# Substitutions in a minibinder against a DUF7351 domain protein

The target is a DUF7351 domain-containing protein from Haloglomus irregulare.

Target sequence: MVYFANYPAAGLVDRSTQEAAEAGLFRCLLDQAYLMQGVCRECGGHVDATLSVCEDHDSAGGHQCGACGTRSPVWADQRCRTCGFGKRLPIELCCLGLTPVIGFLDDREINAFAPTFEEIVNLLEVHSETSVSGDPLAVTVTISGERESVSVEFDEEMNIRSIDRPTAKAVD

Starting binder: SEEEEVEEALEVVEKVEELAKEEDENKIREYVVESSSGRIYKVLRLRGVYFLLSKNGKLFFVF

In silico complex, binder last:
């Protein structure tokens, strides 16, 4: 599955390919902070969200699913009902627009405002898991560290049902 | 169309996968690839995640 965007050509001046990737992902994160609050960045209108789920998803071993072509079983389409501004992204990237997730990454010394390409890849490939339950649809994204995790549970309209930050118990 | 752009991005990823068969997947590497339509892409690869940049400023992430 492919995310794509237009990047103004002037913004590519004096950037390496890796710097452009990181700048593009940063712009995506800022958009997600707006969209996750239901606020259109362009016009301030209401943002609606729908989820697309791969029914026969198989990404065992971290590979892309043969049925949908992506690692993530869930994609979100977030769209302003007034001006049509929106994004289609894997649900794991949508979570980067949430304060508890940003704080979790900061605790692990990952700066969400200047992530490296490797840090983003590690997040998507190694440190995140998405589970889906049906009837009614519920989607849980868990981002894990060594001793902590953060989990976000969504309904089918991307309303947040819970955010949980369990910690491993310390010795005592 | 969006479908044509997605299909071309996937074509480019397949070309990079072939070039990278023997390379360390845990190291970021850049490739320059021409699609069947003649467009030139700069590509970053790390562990099955791809970033594509065309010279006209289109960005693609393949996850």
């Amino acid at each position: 599955m492919v995310y794509f965007a237009n990047y103004p050509a002037a913004g590519l001046v004096d950037r390496s390919t890796q710097e452009a990737a990181e700048a593009g992902l940063f712009r995506c994160l800022l958009d997600q902070a707006y969209l996750m609050q239901g606020v259109c960045r362009e016009c301030g209108g209401h943002v609606d969200a729908t989820l697309s789920v791969c029914e026969d998803h198989d990404s065992a071993g971290g590979h892309q699913c043969g049925a949908c072509g992506t690692r993530s079983p869930v994609w979100a389409d977030q769209r302003c009902r007034t001006c049509g501004f929106g994004k289609r992204l894997p649900i794991e990237l949508c979570c980067l627009g949430l304060t508890p997730v940003i704080g979790f990454l900061d605790d692990r010394e990952i700066n969400a405002f200047a992530p490296t390409f490797e840090e983003i890849v590690n997040l998507l490939e190694v440190h995140s898991e998405t589970s889906v339950s049906g009837d009614p649809l519920a989607v849980t994204v868990t981002i894990s560290g060594e001793r902590e995790s953060v989990s976000v549970e969504f309904d089918e309209e991307m309303n947040i049902r819970s955010i949980d930050r369990p910690t491993a118990k310390a010795v005592d | 169309s969006e479908e044509e752009e997605v299909e071309e991005a996937l074509e480019v990823v397949e070309k990079v996968e072939e070039l990278a068969k023997e390379e360390d997947e845990n190291k970021i590497r850049e490739y320059v690839v021409e699609s069947s339509s003649g467009r030139i892409y700069k590509v970053l690869r790390l562990r099955g995640v791809y970033f594509l940049l065309s010279k006209n400023g289109k960005l693609f992430f393949v996850f």

Every structure and outcome here is a computational prediction, untested by experiment.

## G48N/F60L

The predicted effect of G48N/F60L on binding is a reduction relative to the parent sequence, meaning the best design so far. In a binder loop, Asn48 adds hydrogen bonds to the target's Gly61, Arg71 and Glu125. On strand 4, Leu60 makes a backbone hydrogen bond to target Phe4 but loses Phe60's packing against Val2 and Phe4. That loss may outweigh the new bonds.

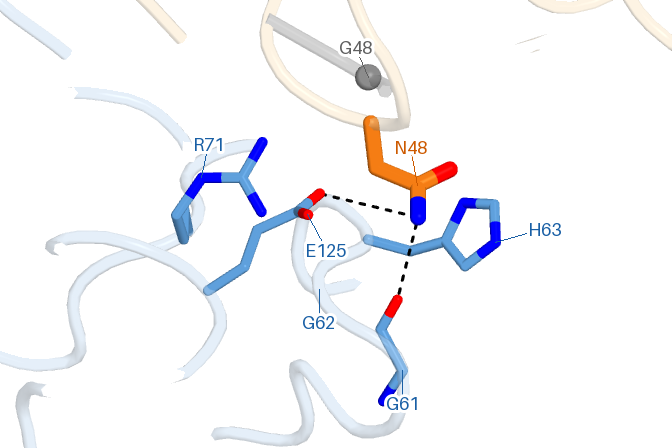
G48N near target Gly61, Arg71 and Glu125, with the old side chain gray, the new one orange and target residues blue. Only one of the repeated predictions is pictured each time, with dashes for its possible hydrogen bonds; the text follows the consensus of the predictions, so the two can differ.

## E30Y/F61K

Relative to the parent, E30Y/F61K greatly weakens the predicted association. Glu30, on strand 1, hydrogen-bonds to target Thr17, while Phe61, on strand 4, packs against target Tyr3, Ala21 and Leu25. The mutant cannot be placed reliably, so its contacts are unknown. A charged lysine plausibly suits that hydrophobic site poorly, though Tyr30 could also contribute.

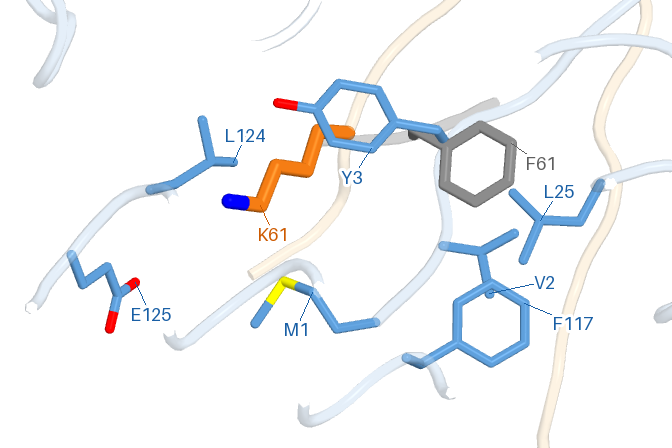
F61K with target Tyr3, Leu25 and Leu124.

## K42Y/K58D

The K42Y/K58D change is predicted to be neutral for binding. On strand 2, Tyr42 rests against target Thr17 as lysine did. On strand 4, Asp58 turns a glancing contact into packing on target Phe4 and a hydrogen bond to Asn6, without net benefit.

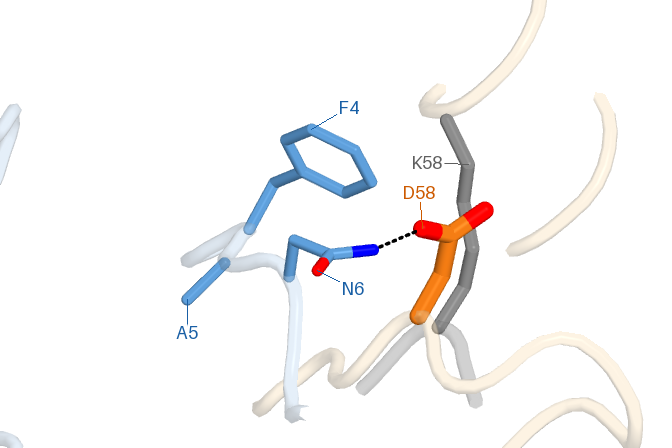
K58D beside target Phe4, Ala5 and Asn6.

## L59K/F61W

The L59K/F61W mutant's predicted affinity is lower than the parent's. Both strand 4 residues lose their backbone hydrogen bonds, to target Ala5 and Tyr3 respectively. Lys59 also leaves target Tyr7, and the bulky Trp61 contacts Tyr3 and Phe4 but no longer Ala21 or Leu25. Together they seem to loosen the pairing between binder and target strands.

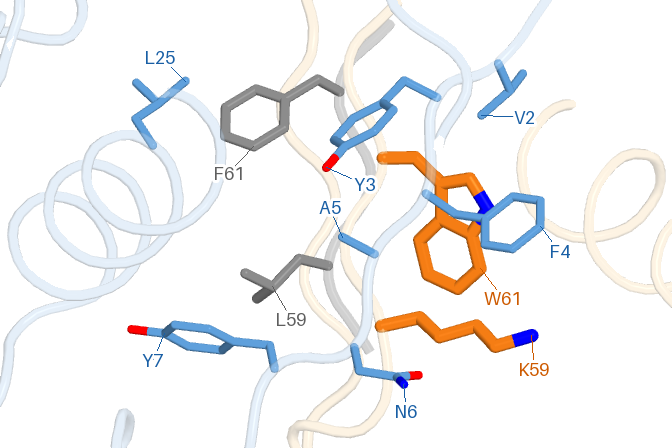
L59K and F61W along target Val2 to Tyr7, with Leu25.

## E5D/L53F

The computed effect of E5D/L53F is a reduction in binding. Asp5, in the binder's helix, settles against target Phe4. On strand 3, Phe53 keeps leucine's contact with target Leu12 and reaches Thr17, Ala20 and Ala21. However, binder Phe51 loses Thr17 and Phe61 loses Leu25, so the added ring may crowd its neighbors.

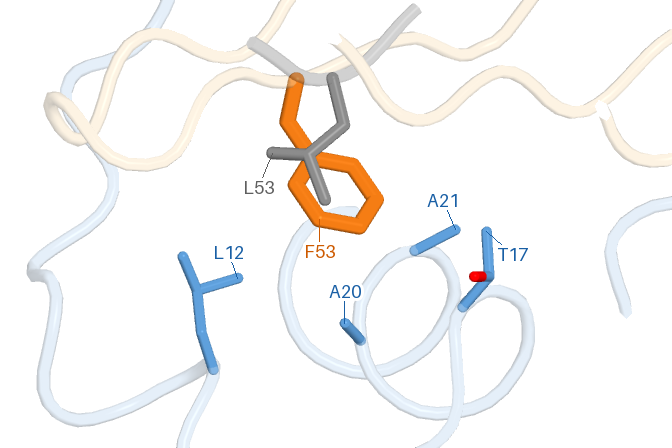
L53F with target Leu12, Thr17, Ala20 and Ala21.

## I28V

I28V weakens the modelled association. The binder's Ile28, in a loop, only grazes target Gln18, Phe117 and Glu118, whereas the smaller valine packs against Phe117. Binder Phe51 loses target Thr17, but that also happens in the neutral K42Y/K58D mutant, so the contacts offer no clear explanation.

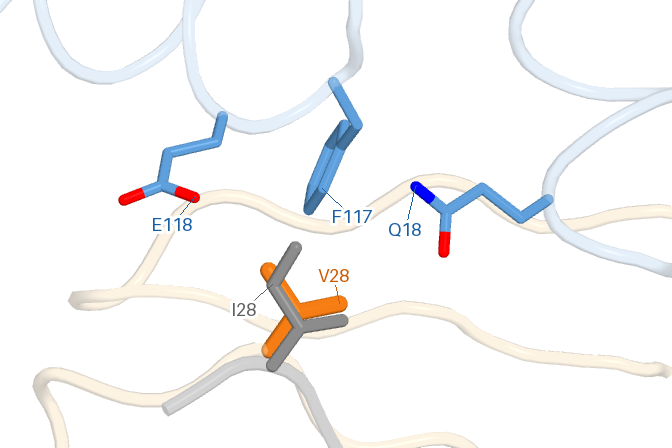
I28V near target Gln18, Phe117 and Glu118.

## G48R/F61Y

The G48R/F61Y change is predicted to help binding, and this mutant becomes the parent sequence. Arg48 only brushes target Glu125. Tyr61 keeps the backbone bond to target Tyr3, packs against Tyr3, Leu25, Ile120 and Leu124, and adds hydrogen bonds to the backbone of Ala21 and Leu25.

Tyrosine offers a ring for hydrophobic surfaces and a hydroxyl for backbone groups. That makes it the likelier contributor, although neither substitution is tested alone.

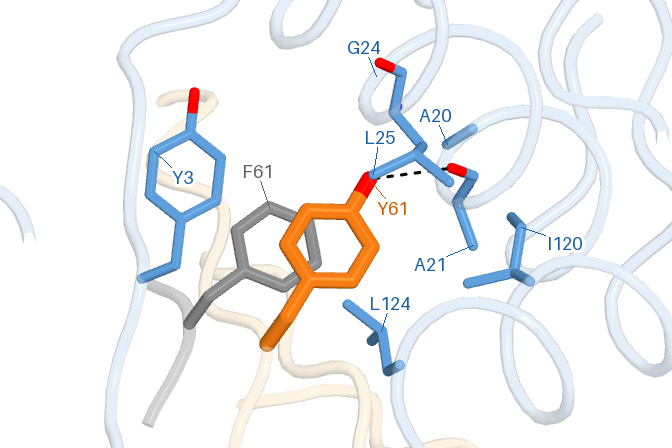
F61Y among target Tyr3, Ala21, Leu25, Ile120 and Leu124.

## F63L

Predicted affinity is lower for F63L than for the new parent. The binder's C-terminal Phe63 packs against target Met1, Leu93 and Leu124. Leucine keeps the backbone bond to Met1 and adds a bond to Gln64, but loses that packing. Hydrophobicity alone seems insufficient without the ring's size and shape.

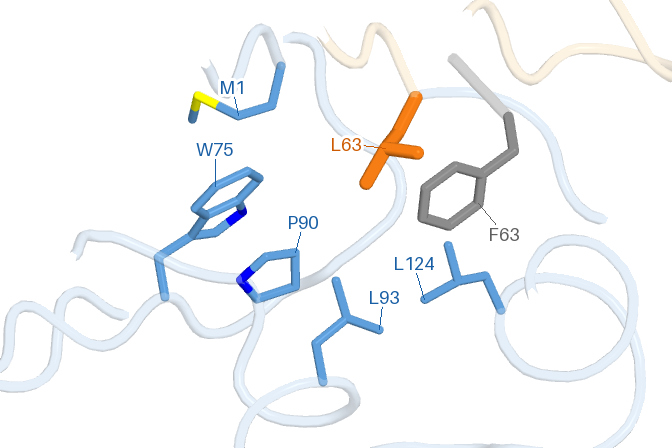
F63L with target Met1, Leu93 and Leu124.

## R45H/F63H

The modelled effect of R45H/F63H on binding is a reduction. Position 45, on strand 2, stays at the fringe of target Phe117. His63 abandons target Met1, Leu93 and Leu124 for Thr70 and a hydrogen bond to Gln64. The whole binder shifts, and its Glu30 loses the bond to target Thr17. A polar ring appears to be a poor replacement for this hydrophobic anchor.

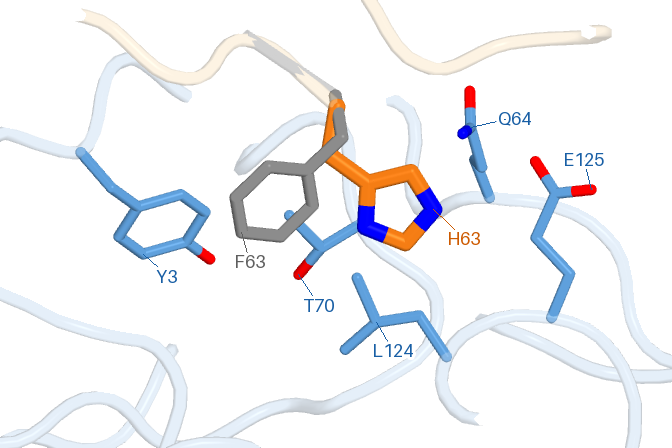
F63H near target Gln64, Thr70 and Leu124, with the old binder overlaid on the new pose.

## K42T

Compared with the parent, K42T weakens the predicted association. Threonine packs against target Thr17, which Lys42 only skims in this parent, and binder Leu53 regains contact with target Leu12. These gains leave the decline unexplained.

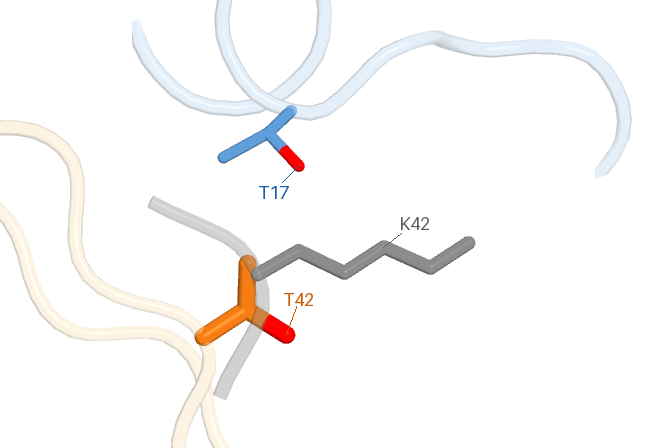
K42T beside target Thr17.

## L44V/Y61F

The L44V/Y61F change is predicted to hurt binding badly. On strand 2, Val44 retains leucine's contacts with target Thr17, Gln18 and Phe117. Phe61, lacking the hydroxyl, loses the hydrogen bonds to the target backbone at Ala21 and Leu25. Binder Glu30 and Phe51 also lose interactions with target Thr17. This supports a role for the hydroxyl, though the shorter Val44 may share responsibility.

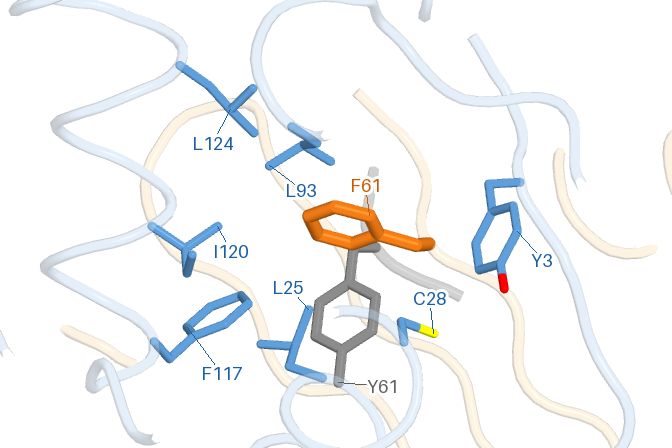
Y61F with target Tyr3, Leu25, Ile120 and Leu124.

## L46Q

The L46Q mutant has higher predicted affinity and becomes the parent sequence. On strand 2, Gln46 touches the same target residues as leucine: Phe117, Glu118 and Val121. Glutamine can pack with its methylene groups while presenting an amide, which may suit this partly charged surface.

Elsewhere, binder Arg48 gains target Arg71 and Phe63 gains Trp75, while hydrogen bonds to target Asn122 and Met1 disappear. The benefit could therefore be partly indirect.

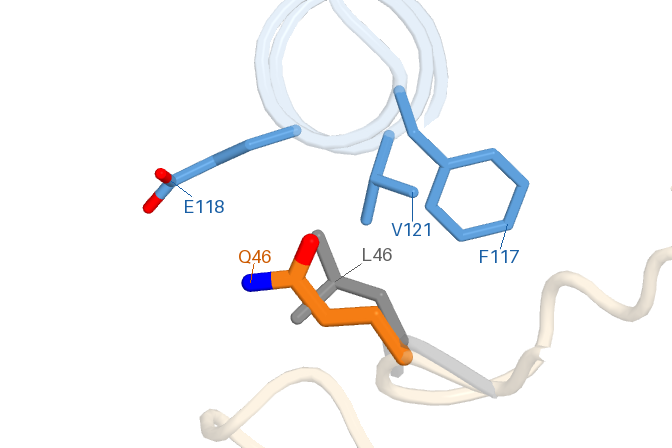
L46Q against target Phe117, Glu118 and Val121, with the old binder overlaid on the new pose.

## F51V/K58T

The predicted effect of F51V/K58T on binding is neutral. On strand 3, Val51 keeps target Ala21 and Phe117 but gives up Thr17 and Ala20. Thr58 loses lysine's packing on target Phe4 and finds no lasting partner. Those contacts seem dispensable here, or are offset by gains such as binder Phe63's restored backbone bond to target Met1.

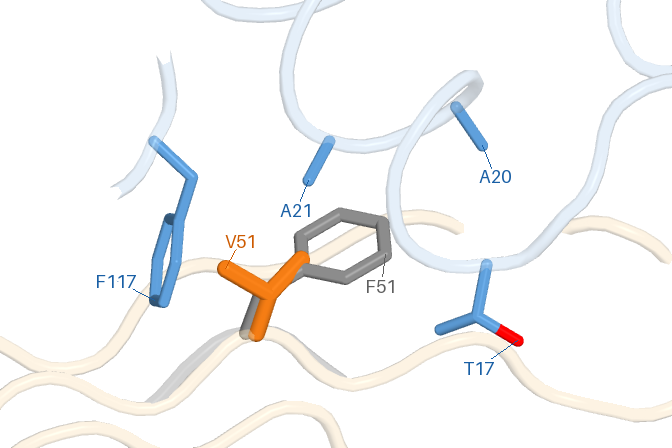
F51V with target Thr17, Ala20, Ala21 and Phe117.

## K58F

K58F sharply weakens the computed association. Phenylalanine packs against target Phe4, as lysine does, but binder Arg48 loses its backbone hydrogen bond to target Glu125 and Phe63 loses Trp75. Since aspartate and threonine are tolerated in double mutants, position 58 may prefer a polar side chain. The local contacts do not explain so large a drop.

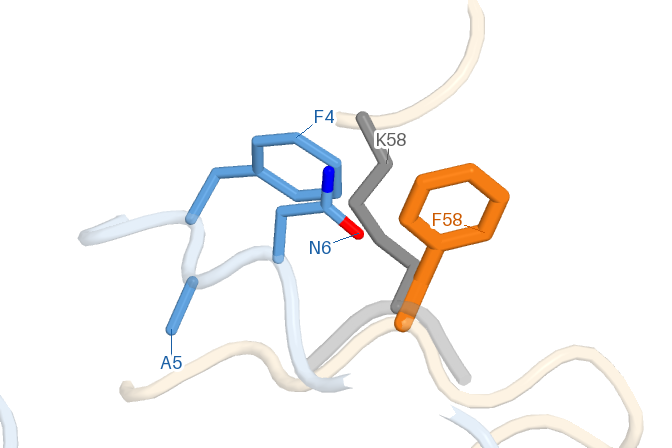
K58F beside target Phe4, Ala5 and Asn6.

## L44F/R48L

The L44F/R48L change is predicted to hurt binding severely. In the parent, Leu44 packs against target Gln18 and Phe117, while Arg48 lies against target His63 and Arg71. The mutant yields no trustworthy binding arrangement. A ring at 44 might crowd the interface, but this pair alone cannot separate the two substitutions.

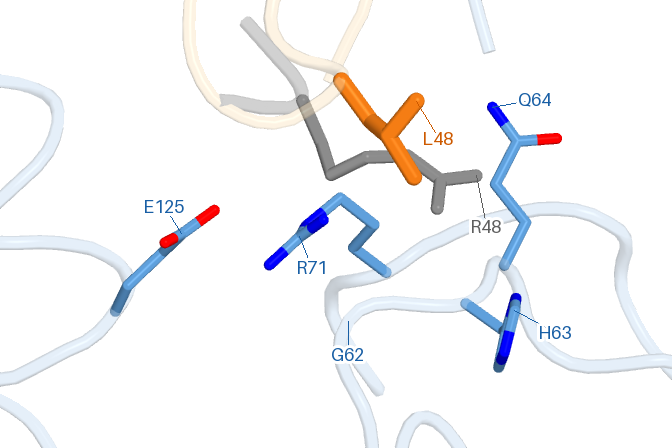
R48L with target His63, Arg71 and Glu125.

## E2D/Q46R

Modelled affinity is far lower for E2D/Q46R than for the parent. Asp2, in the binder's helix, still touches target Phe4. Arg46 gains a salt bridge with target Glu118 and a hydrogen bond to Asn122, but loses Phe117. Polar bonds near solvent may not repay lost packing, although Asp2 could also matter.

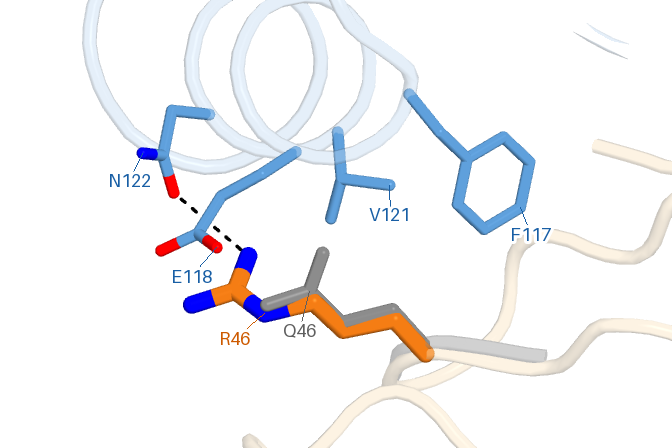
Q46R with target Phe117, Glu118, Val121 and Asn122.

## R48T

The computed effect of R48T on binding is neutral. Threonine gives up packing on target His63 and Arg71, keeps the backbone hydrogen bond to Glu125, and adds a side-chain bond to that residue. Arginine's length and charge appear unnecessary.

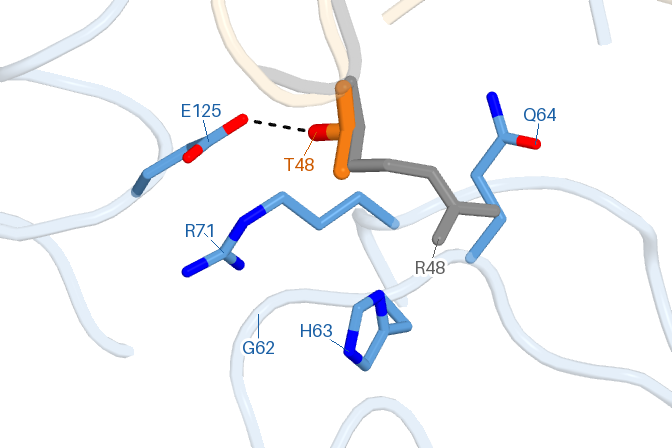
R48T near target His63, Arg71 and Glu125.

## R45F/L59K

Relative to the parent, R45F/L59K greatly weakens the predicted association. Phe45, like arginine, hardly reaches target Phe117. Lys59 keeps the backbone bond to target Ala5 and packing on Tyr7, adding contact with Leu12 and a bond to Tyr7's backbone. These contacts do not explain the decline. Both mutants containing Lys59 fare worse, hinting that charge is unwelcome there, but neither isolates it.

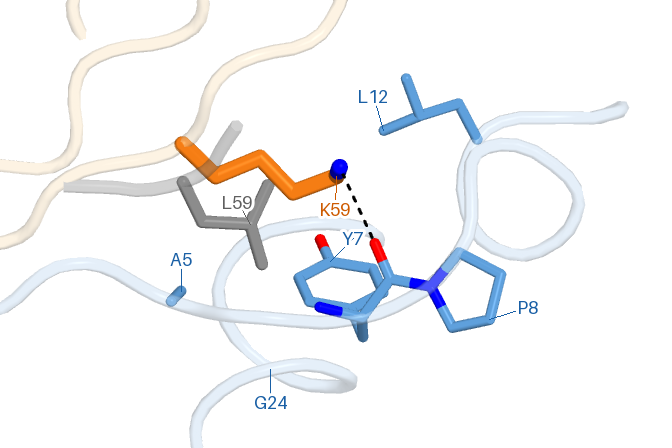
L59K with target Ala5, Tyr7 and Leu12.

## R48L

On its own, R48L is predicted to be neutral for binding. Leucine keeps contact with target His63 and the backbone bond to Glu125, trading packing on Arg71 for packing on Glu125. This tolerance points to Phe44 as the main problem in L44F/R48L.

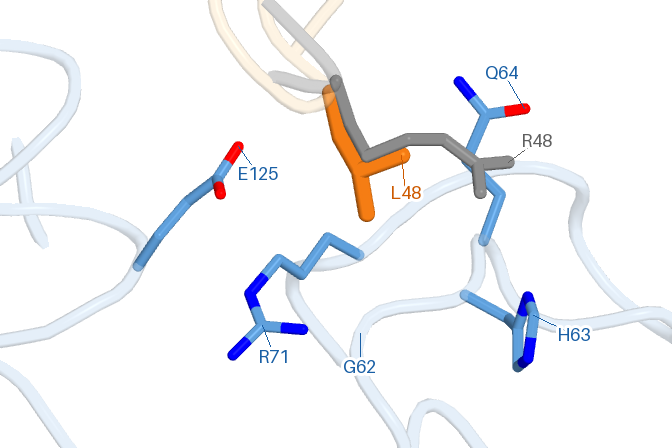
R48L beside target His63, Arg71 and Glu125.

## What the predictions favor

The best design carries L46Q/G48R/F61Y. It is predicted to bind far better than the starting binder, with a confidently modelled interface.

Final binder: SEEEEVEEALEVVEKVEELAKEEDENKIREYVVESSSGRIYKVLRQRRVYFLLSKNGKLFYVF

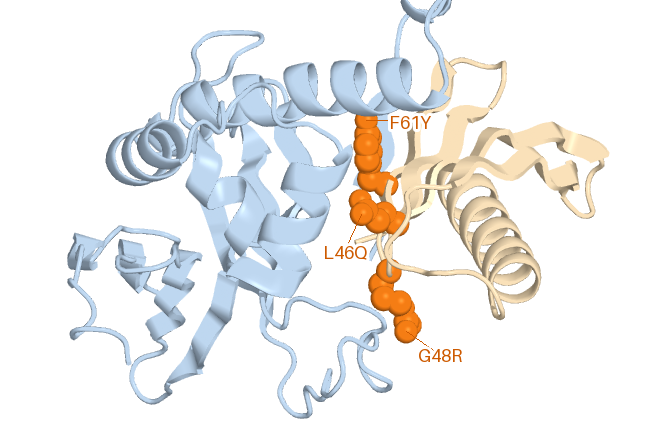
The final complex, with the target pale blue, the binder pale orange and side chains that differ from the start as orange spheres.

The predictions favor a binder strand paired with the target's N-terminal strand, with backbone bonds from Gly57, Leu59 and Tyr61 to target Tyr7, Ala5 and Tyr3. At binder position 61, tyrosine does best, combining hydrophobic packing with bonds to the target backbone at Ala21 and Leu25. Phenylalanine is favored at 63, against target Trp75, Pro90, Leu93 and Leu124. Double mutants also suggest keeping Leu59, and Phe60 against target Val2 and Phe4.

Around target Phe117, the models favor binder Ile28, a mid-sized hydrophobic Leu44 and a neutral, polar Gln46, with Glu30 bonded to target Thr17 nearby. Binder position 48 accepts arginine, threonine or leucine, and 51 tolerates valine alongside Thr58.

The clearest substitutions to avoid in the binder are K58F, F63L, I28V and K42T, and probably L44F. Paired substitutions also argue against lysine at 59 or 61, tryptophan at 61, histidine at 63, arginine at 46 and phenylalanine at 53. Extra hydrogen bonds or salt bridges do not reliably improve predicted binding, especially when they replace hydrophobic packing.